A small protein that binds along an exposed β-strand has a mixed chemical problem to solve. It must satisfy the strand's backbone hydrogen-bonding groups, cover the nonpolar side chains nearby, and accommodate the polar groups around them, which are costly to take out of water. Here the target is a LysR substrate-binding domain-containing protein from Actinomycetes, and the binder is a 65-residue minibinder. All structures and effects on binding described here come from computational prediction, not from measurement.

Target sequence: MAATEPVRLGYVSWRPPDLTICWVRADDLAAHGLEARLIGADRLFAVSTGTGTSAVPAKDTSVLVDADTATWDSWNRYAEEFARDTGARVVRVDDGGIIGPAFFDHVRRLRRPVVNSPKGQTAPVPPDLARRPVVDPAPYWTWALVSRRDETRMAVRAAVEALTRDVGGLGLDAEAAWLPAGDPFRTAG

Starting binder sequence: MSEDDLSEIEKAYLERIKELAEEYGAEQFSETVDGKLYVRLIPPRDGGEIEEVEIVISSFFSFFS

A model of the two together, with the target as the first chain:
């Protein structure tokens, strides 16, 4: 690159994104001068062998963490904190079995229901397995629109307004709902 | 065979971003790189510099790295 201004390549940016839609911790927001607006939440369910769909207490579940911490850092942190707070068991895997067919194989080999990740929940549950609510507490995964606190670009600020308009209640103020301690929305209603 | 790795929230917000692009008359380009969905909104007007907005959708925090 010999020019004095950056070259813009098709879909690849040479600068950080303007906005991110993701799960985030309050510490990360503070560390990077960011702010977050709550735009969604997923209730997490467990998967077990058999056909029963009855609820399972959090303490009777397992959560998987994957050895590939570069890929799974956020889920691993969530899962370990969930286990620490509730008594759920941490099971360590190294095959990417947080999602996909490998996740269901782990469900089949474990004796306890396994809490699914928000991305893992996009896959249909095989007919030999059952999806079950987790209770006492019910874990939720929050989705945030993340922006820079010092953002001055009006196009970005307009996008924030448009994307956060009309977000309704997400059920997170229920006493049974669980969020990690570092979740920026833990006390939001 | 499923190619859909997006959660319901991710899908909903991808659709809202598409609606936003239509509202502003912007072109939308998207690409998956390293498991992250990059969405660029490029306005049709050229005032000397492109005033684009880039949104990343990811299940995991990606604002640094």
């Amino acid at each position: 690159m010999a020019a004095t201004e950056p070259v813009r390549l098709g879909y690849v940016s040479w600068r950080p994104p303007d906005l991110t839609i993701c799960w985030v911790r309050a510490d990360d927001l503070a560390a990077h001068g960011l702010e977050a607006r709550l735009i969604g939440a997923d209730r997490l369910f467990a998967v077990s062998t058999g056909t029963g769909t009855s609820a399972v207490p959090a303490k009777d579940t397992s959560v998987l963490v994957d050895a590939d911490t570069a890929t799974w850092d956020s889920w691993n942190r969530y899962a370990e904190e969930f286990a620490r707070d509730t008594g759920a068991r941490v099971v360590r895997v190294d095959d990417g079995g947080i999602i996909g067919p490998a996740f269901f194989d782990h469900v089949r080999r474990l004796r306890r229901p396994v809490v699914n990740s928000p991305k893992g929940q996009t896959a249909p549950v095989p007919p030999d397995l059952a999806r079950r609510p987790v209770v006492d507490p019910a874990p939720y995964w929050t989705w945030a629109l993340v922006s820079r606190r010092d953002e001055t670009r009006m196009a970005v600020r307009a996008a924030v307004e448009a994307l956060t308009r009309d977000v309704g209640g997400l059920g997170l103020d229920a006493e049974a709902a669980w969020l990690p301690a570092g979740d920026p929305f833990r006390t939001a209603g | 065979m499923s190619e859909d790795d997006l959660s319901e929230i991710e899908k909903a917000y991808l659709e809202r971003i598409k609606e936003l692009a239509e509202e502003y008359g912007a072109e939308q380009f998207s690409e998956t790189v390293d498991g992250k969905l990059y969405v660029r909104l490029i306005p049709p007007r050229d005032g000397g510099e492109i005033e684009e907005v880039e949104i990343v959708i990811s299940s995991f925090f990606s604002f640094f790295s």

In the starting model, the binder's third strand pairs with the target's backbone from Asp18 to Ile21. Its first helix lies across the target's Ile39, Trp143 and Leu163, and its phenylalanine-rich tail reaches toward the target's Trp72 and His32. Each design is made from the current lead, initially this sequence, and compared with it.

The first design, R16Y, ranks lower. From the binder's helix, Arg16 hydrogen-bonds to the backbone of the target's Ala162, Leu163 and Arg165. Tyrosine keeps the bond to Ala162 and adds one to the target's Asp166, but gives up the others, and the binder's Ile17 loses contact with Leu163. A flexible arginine with several donors probably serves this cluster of backbone carbonyls better than a single hydroxyl on a rigid ring.

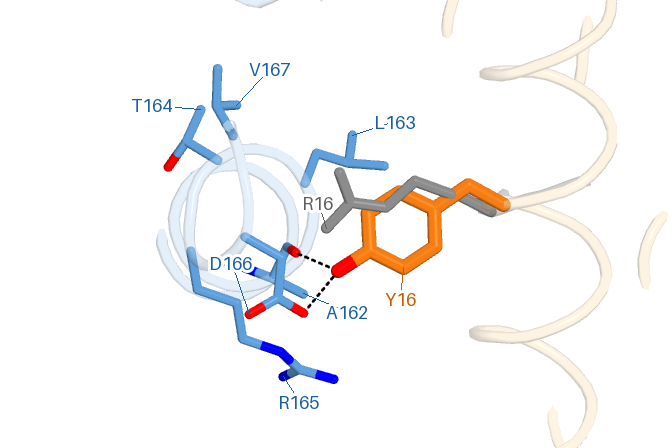
R16Y beside the target's Ala162, Leu163, Arg165 and Asp166, with the old side chain gray, the new one orange and target residues blue. These views use one predicted model apiece and draw its polar contacts as dashes; the text counts only contacts that most of the models share.

Combining I17S with E31Q is expected to hurt. The binder's Ile17 rests against the target's Leu163, which the small, polar serine hardly reaches. On the binder's first strand, Gln31 gains a contact with the target's Tyr11, but the helix loses contacts with the target's Ile39, Gly40 and Trp143. A loosened helix is a plausible cause, although the two mutations cannot be judged separately.

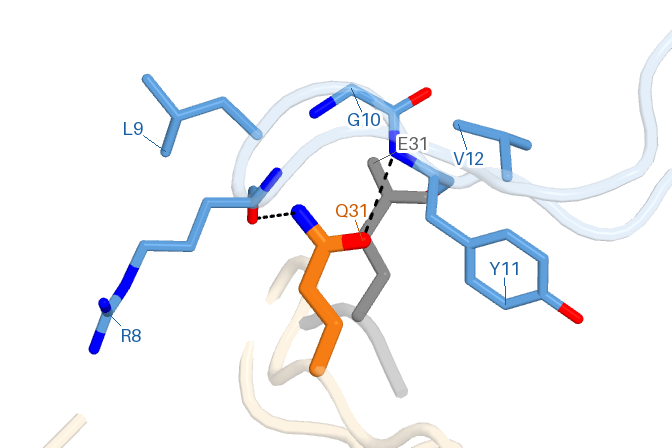
E31Q near the target's Arg8, Gly10 and Tyr11.

For V56K, predicted affinity is lower. The binder's Val56 sits in the paired strand, touching the target's Pro17 and bonding to the backbone of Leu19 and Ile21. Lysine retains all of this and also reaches the target's Thr20, so the contacts do not explain the result. Valine's stronger preference for β-structure may matter.

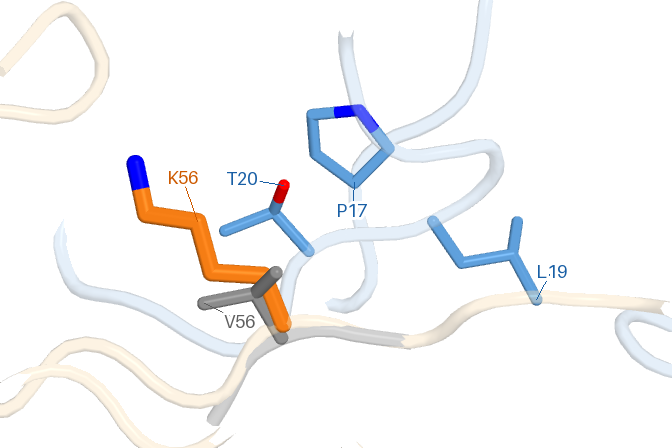
V56K with the target's Pro17, Leu19 and Thr20.

The predicted effect of I9F with K11E is negative. At binder position 9, phenylalanine keeps isoleucine's contacts with the target's Gly40 and Trp143 and extends to Ile21 and Ile39; position 11 makes no lasting contact with either side chain. Farther along the helix, the binder's Tyr13 loses its bond to Ile39, and Arg16 and Ile17 no longer lie against the target's Leu163. The larger ring may displace the helix, though the charge reversal could also contribute.

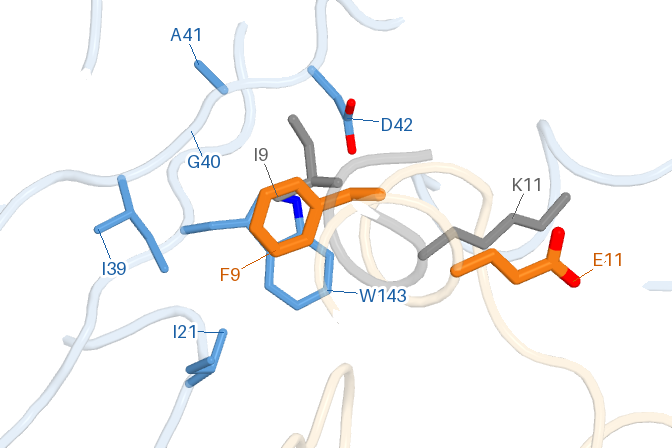
I9F and K11E, with the target's Ile21, Ile39, Gly40 and Trp143.

S30I together with E51Y is predicted to be neutral, and neither mutation is kept. Binder position 30, in the first strand, stays off the target, while position 51, in the third, only grazes the target's Arg153 as glutamate or tyrosine. Nonpolar surface probably earns little where there is nothing to bury it against.

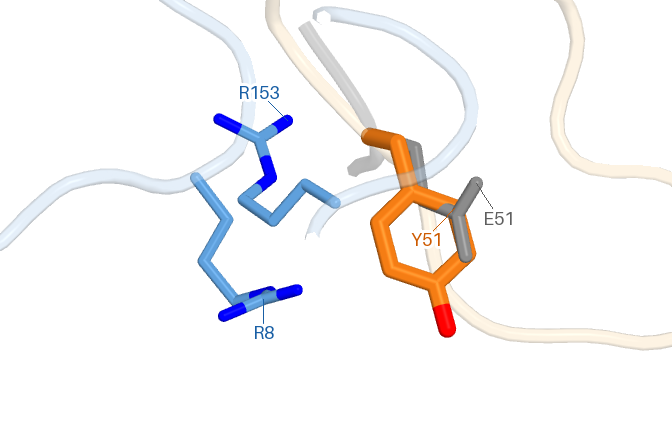
E51Y near the target's Arg8 and Arg153.

R40F is predicted to be deleterious. In the binder's second strand, Arg40 lies against the target's Tyr11. Phenylalanine meets the target's Leu9 instead, and the binder's Ile55 loses contact with the target's Ile21. This edge of the interface may suit a flexible, charged side chain better than an aromatic ring.

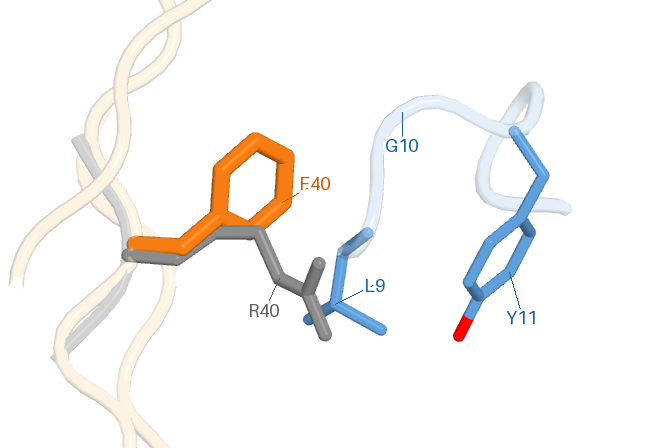
R40F beside the target's Leu9, Gly10 and Tyr11.

F60E ranks higher and becomes the current lead. In the binder's tail, Phe60 leans on the target's Trp72 and Trp75. Glutamate still touches Trp72, but also hydrogen-bonds to the backbone of the target's Asp73, Ser74 and Trp75 and to the Ser74 side chain. This looks like capping of a helix's amino end, where exposed NH groups and a partial positive charge welcome a carboxylate. The binder's Ser59 also gains backbone pairing with the target's Trp23, extending the strand contact. Although tryptophans suggest a nonpolar partner, the backbone beside them seems to offer more.

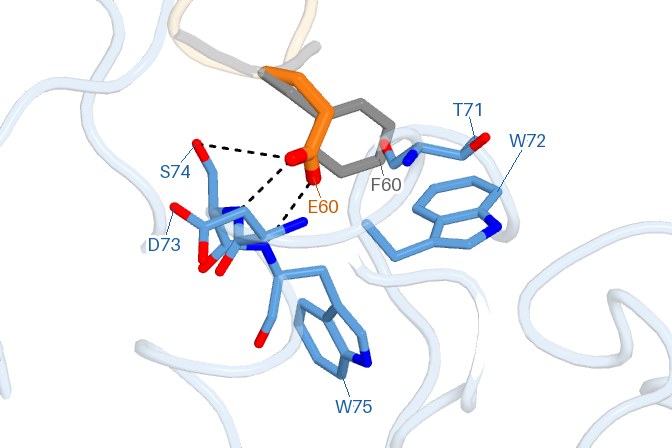
F60E at the target segment from Thr71 to Trp75.

With E10A and E31R added to this lead, predicted affinity is about the same, and the lead stands. The binder's Glu10 and Glu31 now form salt bridges with the target's Lys119 and Arg8, respectively, and both bridges disappear. Ala10 still touches the target's Trp143, whereas Arg31 only brushes the target's Tyr11. The bridges may be worth little in competition with water, or gains elsewhere, such as a bond from the binder's Ser7 to the target's Asp42, may offset them.

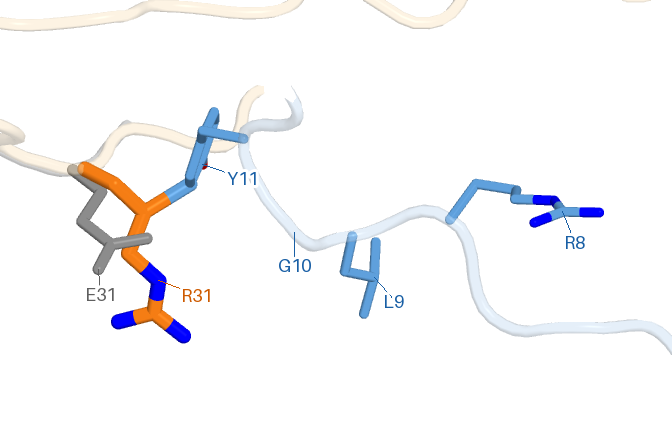
E31R near the target's Arg8, Gly10 and Tyr11.

E54Y leaves the ranking essentially unchanged and is set aside. Like glutamate, tyrosine at this binder strand position bonds to the target's Tyr11 and to the backbone of Asp18 and Leu19. Its ring adds contacts with the target's Arg15, Pro16 and Pro17, while the binder's Ile55 loses the target's Ile21. The essential work here is probably done by the main chain, which both residues share.

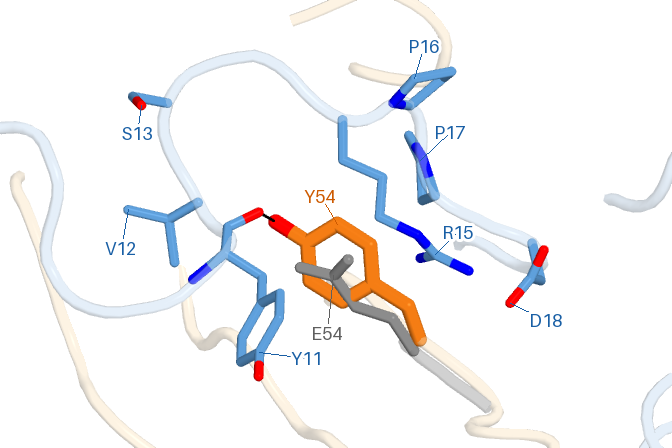
E54Y among the target's Tyr11, Arg15, Pro16, Pro17 and Asp18.

The design carrying E60M ranks far lower. Methionine cannot reproduce the hydrogen bonds from the binder's Glu60 to the target's Asp73, Ser74 and Trp75, and it scarcely meets that helix at all. The binder's Ser59 loses its pairing with the target's Trp23, and Phe61 leaves the target's His32 and Leu34. Since both phenylalanine and the similarly sized methionine rank below glutamate, the carboxylate itself appears to anchor the tail.

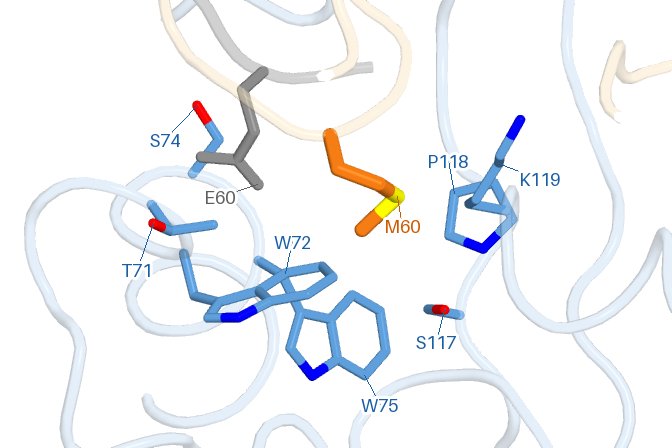
E60M beside the target's Thr71, Trp72, Ser74 and Trp75.

P43F is expected to help, and it joins F60E in the current lead. Neither proline nor phenylalanine at this position in the binder's second strand makes a persistent target contact in this comparison. Elsewhere, the binder's Val53 regains contact with the target's Val156, and Arg40 meets the target's Arg8. Direct contacts offer no explanation, but replacing proline restores a backbone NH and might steady the binder's sheet.

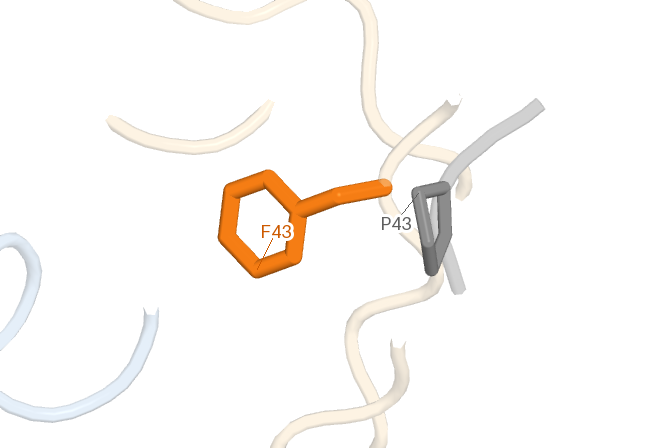
P43F, with no target residue close enough to be drawn.

Predicted affinity falls with I57V and S59D together. In the binder's paired strand, valine touches the target's Ile21 just as isoleucine does. Just beyond the strand, Ser59 pairs with the backbone of the target's Trp23 and nestles against Trp141 and Trp143; aspartate retains only the Trp143 contact. A charge may be unwelcome beside these rings, but this design does not isolate it.

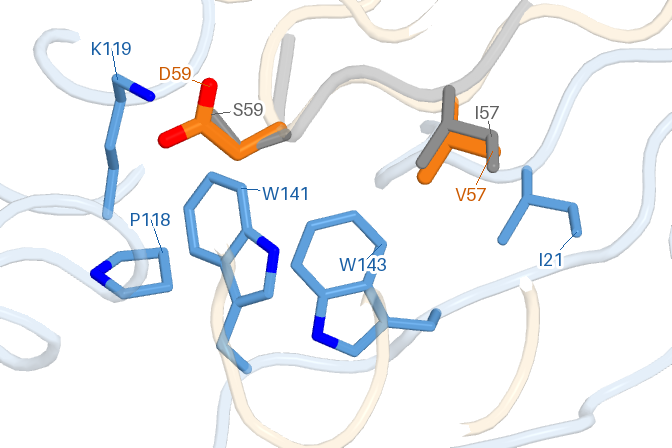
I57V and S59D, with the target's Ile21, Trp141 and Trp143.

F64M is predicted to make little difference and is not adopted. Near the end of the binder's tail, phenylalanine touches the target's Pro16, and methionine touches His32 instead. Phe64 itself touches His32 in the starting model, which suggests a mobile position with no strict need for a ring.

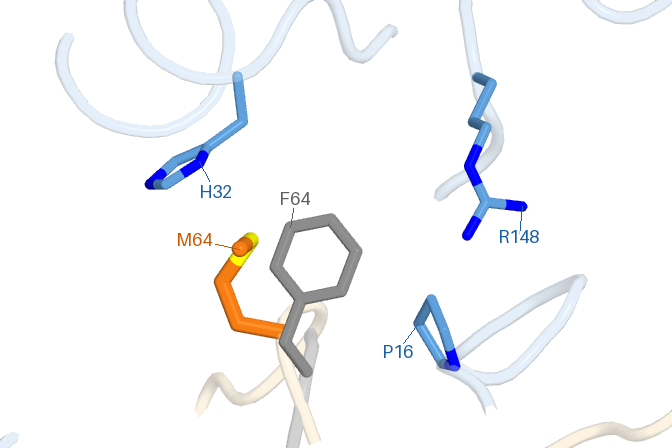
F64M near the target's Pro16, His32 and Arg148.

The predicted effect of S65Q is negligible, so serine stays. The binder's terminal serine has no regular partner, whereas glutamine bonds to the backbone of the target's His32. Meanwhile the binder's Phe64 takes over contacts with the target's Thr20 and Leu34 from Phe63. The tail seems to rearrange without a net gain.

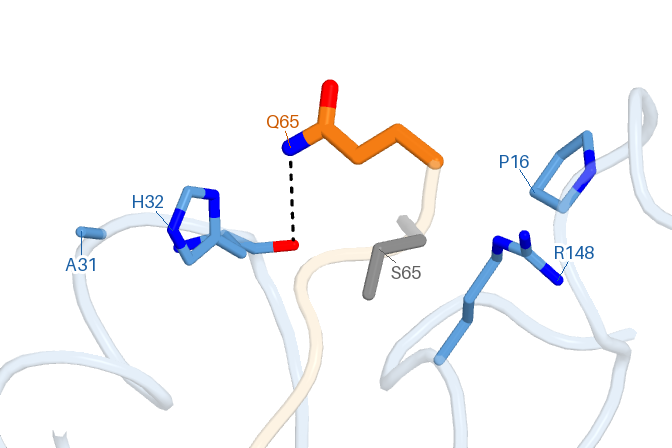
S65Q near the target's Pro16, His32 and Arg148, with the old binder laid onto the new pose.

R40K ranks level with the current lead, which is retained. The binder's Arg40 lies against the target's Arg8, bringing like charges together, and lysine shifts to the target's Leu9. Phenylalanine also meets Leu9 but ranks lower in its earlier background, so that contact alone is unlikely to decide the outcome. Lysine may be tolerated because it preserves charge and flexibility.

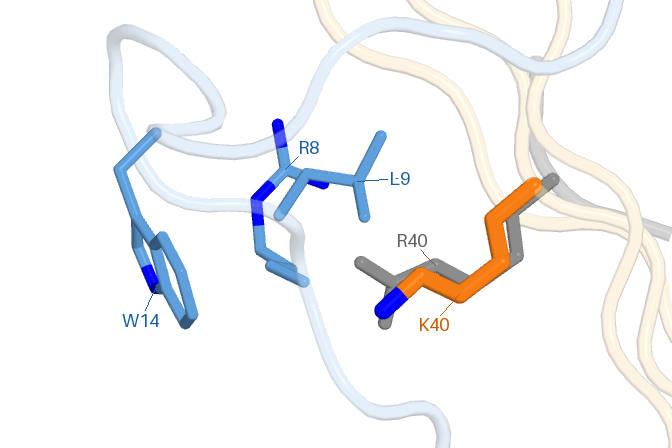
R40K beside the target's Arg8, Leu9 and Trp14.

Pairing Y13F with I57V is predicted to be beneficial, and this design becomes the current lead. The binder's Tyr13 touches the target's Ile21, Ile39 and Leu163 and bonds to the Ile39 backbone. Phenylalanine gives up that bond and Leu163, but adds the target's Gly40 and Trp143. The binder's Val57 stays against Ile21, and Leu20 gains contact with Leu163. Losing a hydroxyl and a methyl group may let the helix settle more closely into this nonpolar patch. Neither mutation is tested alone, so the credit belongs to the pair.

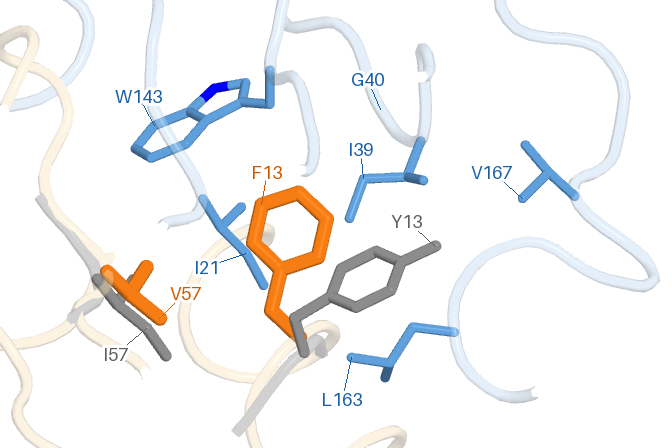
Y13F and I57V, with the target's Ile21, Ile39, Gly40, Trp143 and Leu163.

This design, carrying Y13F, P43F, I57V and F60E, is the best overall. It ranks far higher than the start, and its interface is predicted with confidence. In this model the binder's Phe43 also reaches the target's Ala155.

Final binder sequence: MSEDDLSEIEKAFLERIKELAEEYGAEQFSETVDGKLYVRLIFPRDGGEIEEVEIVVSSEFSFFS

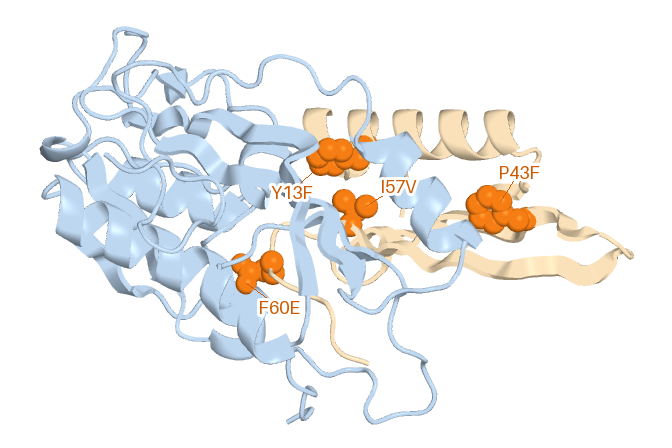
The final complex, with the target pale blue, the binder pale orange and side chains that differ from the start shown as orange spheres.

For this target, the predictions favor a binder whose residues 54 to 59 pair with the target's backbone from Asp18 to Trp23, with β-branched nonpolar side chains at 55 to 57. The clearest preference is for glutamate at binder position 60, facing the backbone of the target's Asp73 to Trp75. The binder's helix is best modelled with Ile9, Phe13, Ile17 and Leu20 covering the surface around the target's Ile39, Trp143 and Leu163, with Phe13 accompanied by Val57 and with Arg16 bonding to the backbone near Leu163. Phenylalanine is favored over proline at binder position 43, while positions 54, 64 and 65 accept the substitutions tried.

In the binder, the predictions argue against phenylalanine or methionine at 60, aromatic rings at 16 and 40, and lysine at 56. More tentatively, because each comes paired with another mutation, they disfavor phenylalanine at 9, serine at 17 and aspartate at 59. Added contacts alone are a poor guide here, and the favored side chains are generally those that match the target's local chemistry while keeping the helix and strand in place.